Target: META domain-containing protein from Pseudomonadota (possibly one domain of it): MRALAGALFALSLAACATSAPPPGNVHLAGTSWLRVDDLDANPHGATMSFTAEGASGETGCNRWFSAVTQNGEALRFGNIGTTRRACLTGMQADTERNLLQALRATRYAHYDQDALVLLDEQQTVIARFNAQ

Starting binder: PSFIIALLEEEDDILVQSFDFAGSASPSEIEEMEEALERFLKREGYSPAFVRIFLRFFREYMEEEEEERQ

Predicted complex (target, then binder):
């Protein structure tokens, strides 16, 4: 009589991990950008242009380039190279330092409307760029 | 004149490369520099993608410098 194998609703694996995944790829190759969240340091501003495997631009003082790896909204700059001219002003040097720090810290990118937004590992916004 | 490129590795490990040449670099001098840079980067273990990006940047930079002299 009655063997109740009761009990076993142990695990609905409906783990809706709600880490809010980014919605899809940010298409970057062939695009060009001007940094807009740090414009008081240099009137020409820092810039960034992408190819399929790399990026380059102006730091506000020097030229820069890097390899890029991307998977969806995950984005990472590789080794960064720059030219080494002396900056004309301290603000240009600050613009350069701030850009290079942002590039090294980048782990994600996504669009906010027409702006390109870079985020760090904690998903904190660290830079904003408008299309050129 | 001299031309210096820095590579930023990790937090502060900067590998500086410099090139010295008299006046404008000729096309054959630029070719020799590219070949030397390529060998250096490959020997140091940089990825093929990074080597291509570096050499493209170098060529573009040298072309821009030449245009500014004209």
């Amino acid at each position: 009589m009655r063997a109740l194998a009761g009990a076993l609703f142990a695990l609905s694996l409906a783990a809706c991990a709600t880490s809010a995944p980014p919605p899809g790829n940010v298409h970057l190759a062939g695009t060009s950008w001007l940094r807009v969240d740090d414009l008081d340091a240099n009137p020409h501003g820092a810039t960034m242009s992408f190819t399929a495997e790399g990026a380059s631009g102006e730091t506000g003082c020097n030229r820069w380039f890097s390899a890029v790896t991307q998977n969806g909204e995950a984005l990472r700059f590789g080794n960064i190279g720059t030219t080494r001219r002396a900056c004309l002003t301290g603000m240009q040097a600050d613009t350069e330092r701030n850009l290079l720090q942002a590039l090294r810290a980048t782990r994600y990118a996504h669009y906010d409307q027409d702006a390109l937004v870079l985020l760090d590992e904690q998903q904190t916004v660290i830079a904003r760029f408008n299309a050129q | 004149p001299s031309f210096i490129i820095a590579l930023l590795e990790e937090e502060d490990d900067i590998l500086v490369q410099s090139f010295d040449f008299a006046g404008s670099a000729s096309p054959s001098e630029i070719e020799e520099m590219e070949e030397a840079l390529e060998r250096f980067l490959k020997r140091e273990g940089y990825s093929p993608a990074f080597v291509r990006i570096f050499l493209r940047f170098f060529r573009e930079y040298m072309e821009e410098e030449e245009e500014e002299r004209q």

All structures and binding effects here, however plausible, are computed predictions rather than measurements.

## Candidate 1

Q: Binder Leu8, in the first strand, forms a backbone hydrogen bond with target Ile80 and rests against target Ile80 and Leu100. Binder Arg56, in the second helix, grazes target Thr51 and Glu53. Is Leu8Phe+Arg56Ala predicted to bind worse than the starting design?

A: No, better, and it becomes the parent for further mutations. Phe8 keeps leucine's contacts, Ala56 has no lasting ones, and binder Arg52 loses its salt bridge to target Glu53. The larger ring may cover the hydrophobic patch more fully, though either mutation could be responsible.

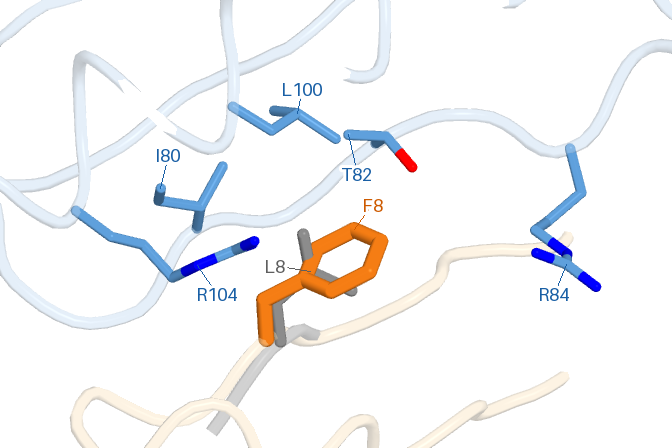
Leu8Phe near target Ile80 and Leu100, with the old side chain gray, the new one orange and target residues blue. Only one of the repeated predictions is pictured each time, with dashes for its possible hydrogen bonds; the description keeps to bonds found in a majority of the models.

## Candidate 2

Q: In the binder's second helix, Glu60 brushes target Arg63 and Tyr61 lies against target Thr83. How does Glu60Trp+Tyr61Asp affect predicted affinity?

A: It falls sharply, and no reliable binding arrangement emerges. Aspartate probably cannot replace tyrosine's packing, while tryptophan adds bulk and removes a negative charge near the arginine.

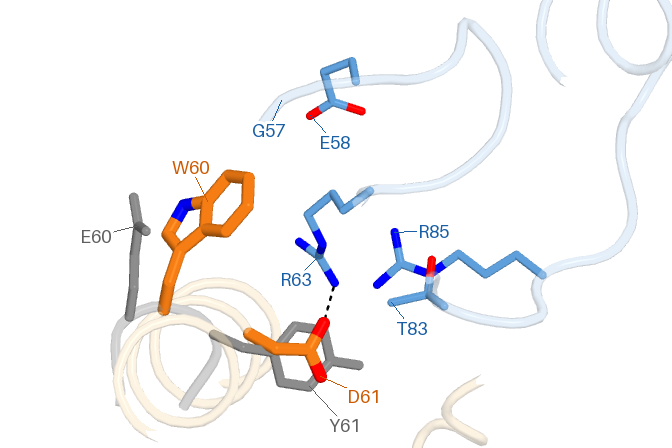
Glu60Trp+Tyr61Asp near target Arg63 and Thr83.

## Candidate 3

Q: On the same helix, binder Phe50 contacts target Phe65 and Asn79, and binder Ile53 covers target Glu53, Gly54 and Phe65 through Ala67. Does Phe50His+Ile53Ala bring stronger predicted binding than the parent's?

A: No, it weakens greatly, leaving the binder's placement uncertain. A more polar ring and a shorter side chain likely erode the hydrophobic cover over target Phe65.

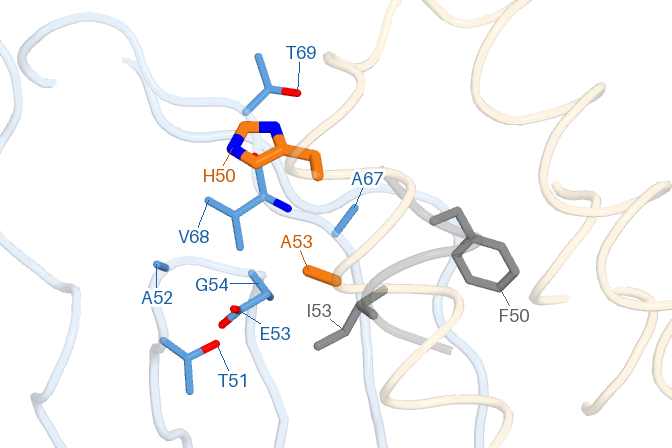
Phe50His+Ile53Ala near target Glu53, Gly54 and Ala67.

## Candidate 4

Q: Binder Asp12, in a loop, forms a salt bridge with target Arg104, and helical Phe57 lies against target Arg63, Phe65 and Thr83. Is Asp12Tyr+Phe57Thr expected to bind less or more avidly than the parent?

A: Far less avidly, with no dependable model of the complex. Tyrosine lacks the charge for the bridge, and threonine is probably too small to span three target residues.

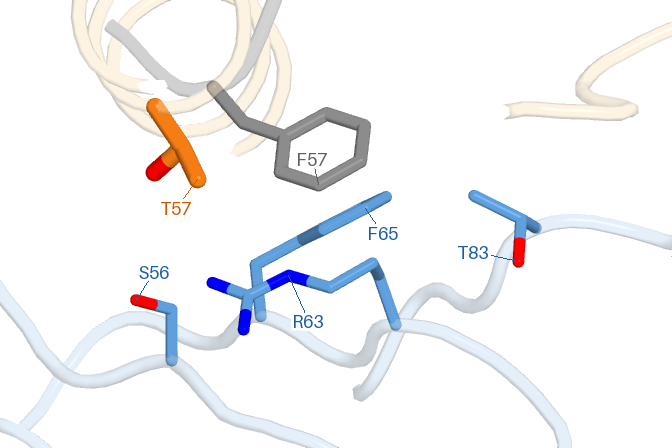
Phe57Thr near target Arg63, Phe65 and Thr83.

## Candidate 5

Q: Binder Glu10, in the first strand, makes a salt bridge with target Arg76, while helical Ala49 just reaches target Glu53 and Ala67. Is Glu10Ser+Ala49Val going to bind worse in the model?

A: Yes, much worse, without a settled position on the target. Serine gives up the charge pair, and branched valine may suit the helix less than alanine.

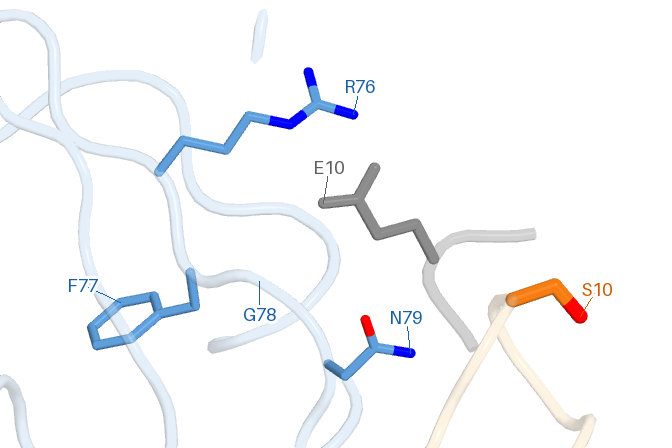
Glu10Ser, overlaid on the parent's pose, near target Arg76 and Asn79.

## Candidate 6

Q: In the binder's first strand, Ile5 touches target Phe65 and Thr83, and Leu7 skims target Ile80 and Gly81. What is the computed effect of Ile5Gln+Leu7Trp on affinity?

A: A large decrease, and the docking is uncertain. Glutamine brings a polar group to an aromatic surface, and tryptophan may crowd the paired strands.

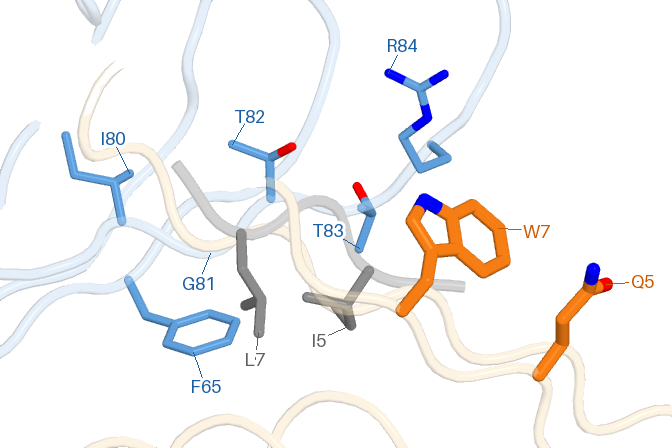
Ile5Gln+Leu7Trp, overlaid on the parent's pose, near target Phe65, Ile80, Gly81 and Thr83.

## Candidate 7

Q: Binder Ala6 pairs its backbone with target Thr82 and touches target Arg84; binder Ala49 sits at the fringe, by target Glu53 and Ala67. Does Ala6Trp+Ala49Lys strengthen predicted binding?

A: No, it weakens markedly, and no convincing complex forms. Either long side chain may be hard to fit where alanine sat, despite lysine's possible attraction to the glutamate.

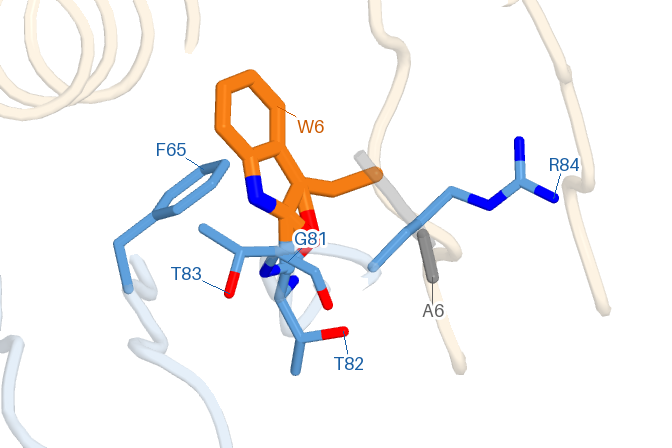
Ala6Trp near target Thr82 and Arg84.

## Candidate 8

Q: Binder Phe8 pairs with target Ile80 and contacts its side chain and target Leu100, while helical Phe54 meets target Phe65. Is Phe8Thr+Phe54Leu predicted to bind less or more avidly?

A: Much less avidly, and the binder cannot be placed with assurance. Both mutations swap a ring for something smaller, plausibly thinning two hydrophobic contacts at once.

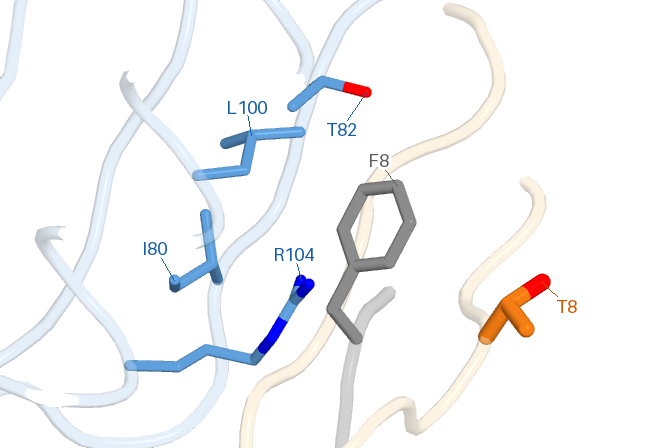
Phe8Thr, overlaid on the parent's pose, near target Ile80 and Leu100.

## Candidate 9

Q: Binder Asp12 bridges to target Arg104, and binder Phe50 rests on target Phe65 and Asn79. Is Asp12Asn+Phe50Leu expected to bind worse than the parent?

A: Yes, far worse, with no trustworthy pose. Asparagine keeps the shape but drops the charge, and leucine stays hydrophobic but drops the ring. Either loss could matter.

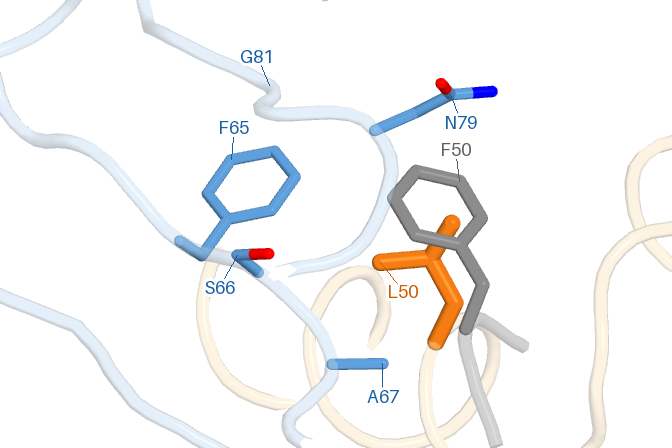
Phe50Leu near target Phe65 and Asn79.

## Candidate 10

Q: Binder Ala49 lightly touches target Glu53 and Ala67, as binder Glu60 does target Arg63. What does Ala49Ser+Glu60Tyr do to modelled affinity?

A: It drops steeply, and the binding mode is unresolved. Such faint contacts explain little, though serine may loosen the helix and tyrosine removes a charge complementary to the arginine.

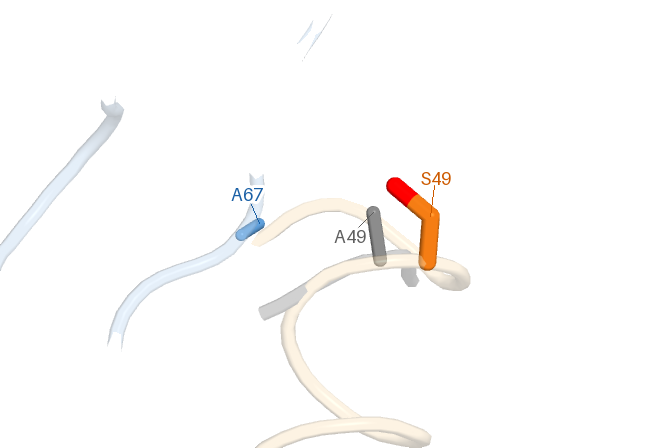
Ala49Ser, overlaid on the parent's pose, near target Ala67.

## Candidate 11

Q: Binder Glu9, in the first strand, grazes target Asn79 and Arg104; Ile30, in the first helix, has no regular target contact. Does Glu9Ile+Ile30Leu bring stronger predicted binding?

A: Yes, much stronger, and this is the new parent. Neither new residue steadily touches the target, but the binder shifts. Its Ile4, Ile5 and Ala6 lose contacts with target Arg84, Phe65 and Thr82, respectively, while its Phe8 now meets target Arg84 and its Asp13 touches and hydrogen-bonds to target Ile80. The second strand now does the backbone pairing. The effect seems indirect, perhaps because isoleucine favors strands and leucine helices.

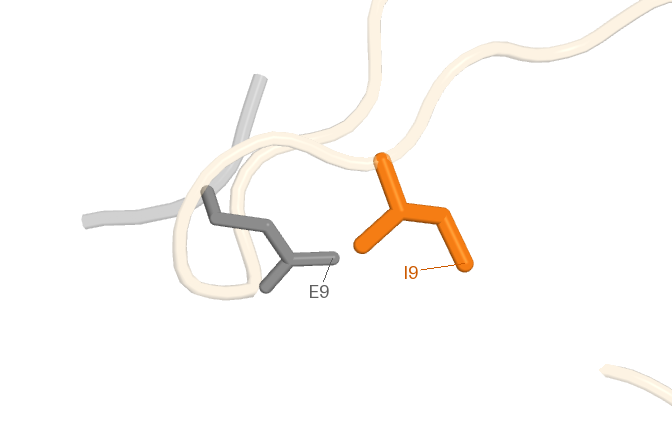
Glu9Ile, with the old binder overlaid on the new pose and no target residue near enough to draw.

## Candidate 12

Q: Binder Gln17, in the second strand, hydrogen-bonds to target Arg84, while loop residue Phe21 has no persistent target contact. Is Gln17Val+Phe21Asn computed to bind less or more avidly than the parent?

A: Less avidly. The binder sits differently, with Val17 against target Phe65 and Asn21 hydrogen-bonded to target Asn79. These contacts apparently do not make up for the lost arrangement, including glutamine's hydrogen bond.

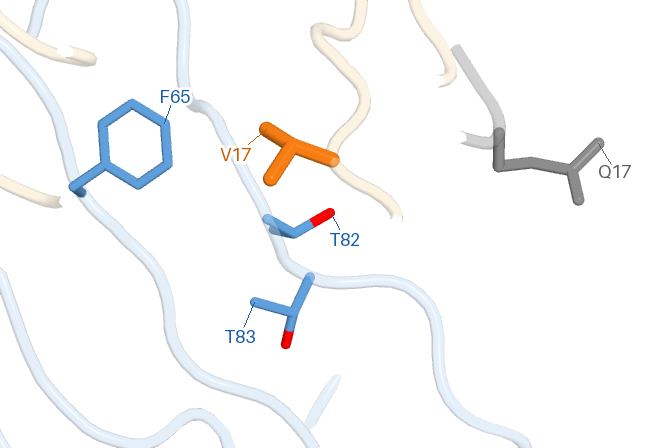
Gln17Val near target Phe65, Thr82 and Thr83, with the old binder overlaid on the new pose.

## Candidate 13

Q: Binder Ile14, in the second strand, pairs with the backbone of target Ile80 and Thr82. Binder Ile53 covers target Glu53, Gly54, Phe65 and Ser66. Is Ile14Leu+Ile53Ala predicted to bind worse?

A: Yes, far worse. Leu14 keeps the pairing, but Ala53 only skims the surface. Binder Val16 gains contact with target Thr83 as binder Phe57 loses it, and binder Phe8 leaves target Arg84. Lost bulk at position 53 is a likely cause, consistent with candidate 3, although neither tests it alone.

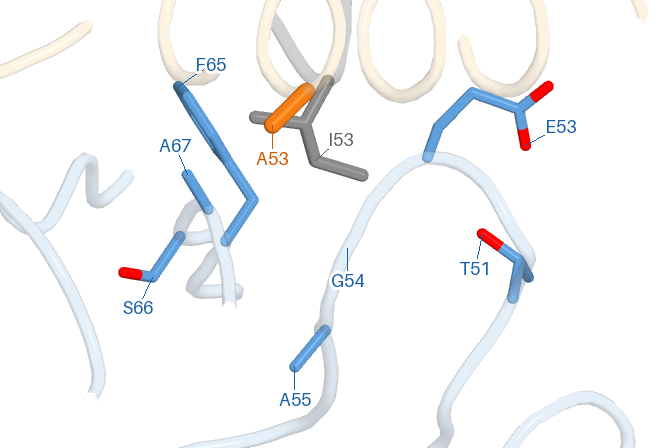
Ile53Ala near target Glu53, Gly54, Phe65 and Ser66.

## Candidate 14

Q: In the binder's second helix, Arg52 brushes target Glu53 and Phe54 lies against target Phe65. How does Arg52His+Phe54Ile change expected affinity?

A: It decreases greatly, and no credible pose is found. Isoleucine, like leucine earlier, may be a poor substitute for ring-to-ring contact, and histidine gives up most of the positive charge.

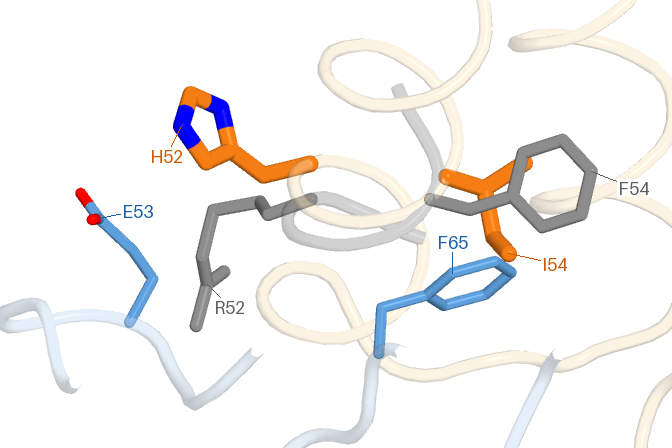
Arg52His+Phe54Ile near target Glu53 and Phe65.

## Candidate 15

Q: Binder Val16, in the second strand, makes backbone hydrogen bonds with target Thr82 and Arg84; loop residue Ser24 stays clear of the target. Does Val16Pro+Ser24Glu yield stronger modelled binding?

A: No, far weaker. Neither new residue holds a target contact. The binder shifts, its Tyr61 reaching target Thr83 while its Asp13 loses target Ile80 and a salt bridge to target Arg104. Proline has no backbone NH to donate, which probably breaks the strand pairing.

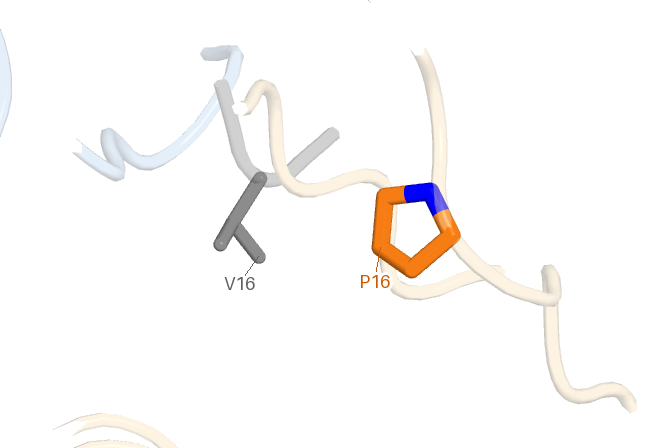
Val16Pro, with the old binder overlaid on the new pose and no target residue near enough to draw.

## Candidate 16

Q: Binder Asp12 now only grazes target Asn79, while binder Phe57 still spans target Arg63, Phe65 and Thr83. Is Asp12Thr+Phe57Val predicted to bind less or more avidly?

A: Far less avidly, with its position in doubt. Since Asp12 has so little contact, the missing ring is the likelier cause; valine, like threonine earlier, offers much less surface.

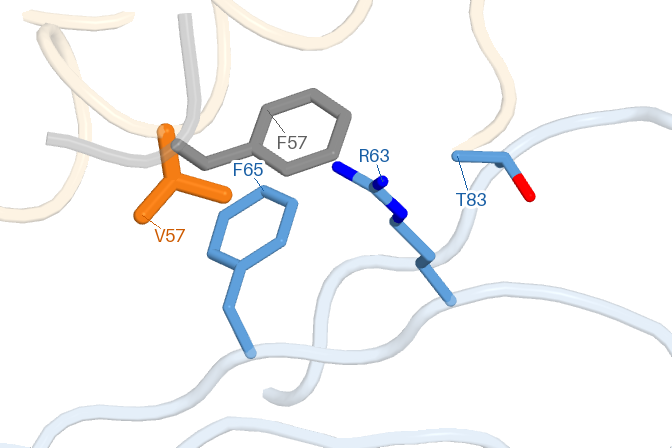
Phe57Val near target Arg63, Phe65 and Thr83.

## What the target wants

The best design is candidate 11, which carries Leu8Phe+Glu9Ile+Ile30Leu+Arg56Ala. It has a confidently modelled interface and far stronger predicted binding than the start.

Final binder: PSFIIALFIEEDDILVQSFDFAGSASPSELEEMEEALERFLKREGYSPAFVRIFLAFFREYMEEEEEERQ

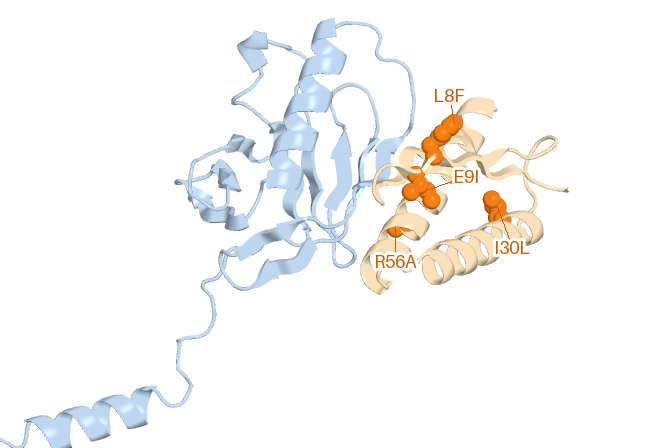
The final complex, with the target pale blue, the binder pale orange and mutated side chains as orange spheres.

The predictions favor a binder strand paired with target Ile80, Thr82 and Arg84 through the backbones of Ile14 and Val16. Around it, the binder's acidic Asp13 meets target Arg104, while its polar Gln17 and hydrophobic Phe8 and Leu15 engage target Arg84.

They also favor a helix with large hydrophobic side chains over target Phe65: rings at binder positions 50, 54 and 57, and isoleucine at 53. Beside these, binder Tyr46 rests on target Asn79, and binder Glu60 and Glu64 form salt bridges with target Arg63.

The models argue against shrinking those hydrophobic residues, putting proline in the pairing strand, or replacing Glu60 with an aromatic residue. Positions without steady target contact may still influence the pose. Because every candidate changes two residues, each single-position preference remains an inference.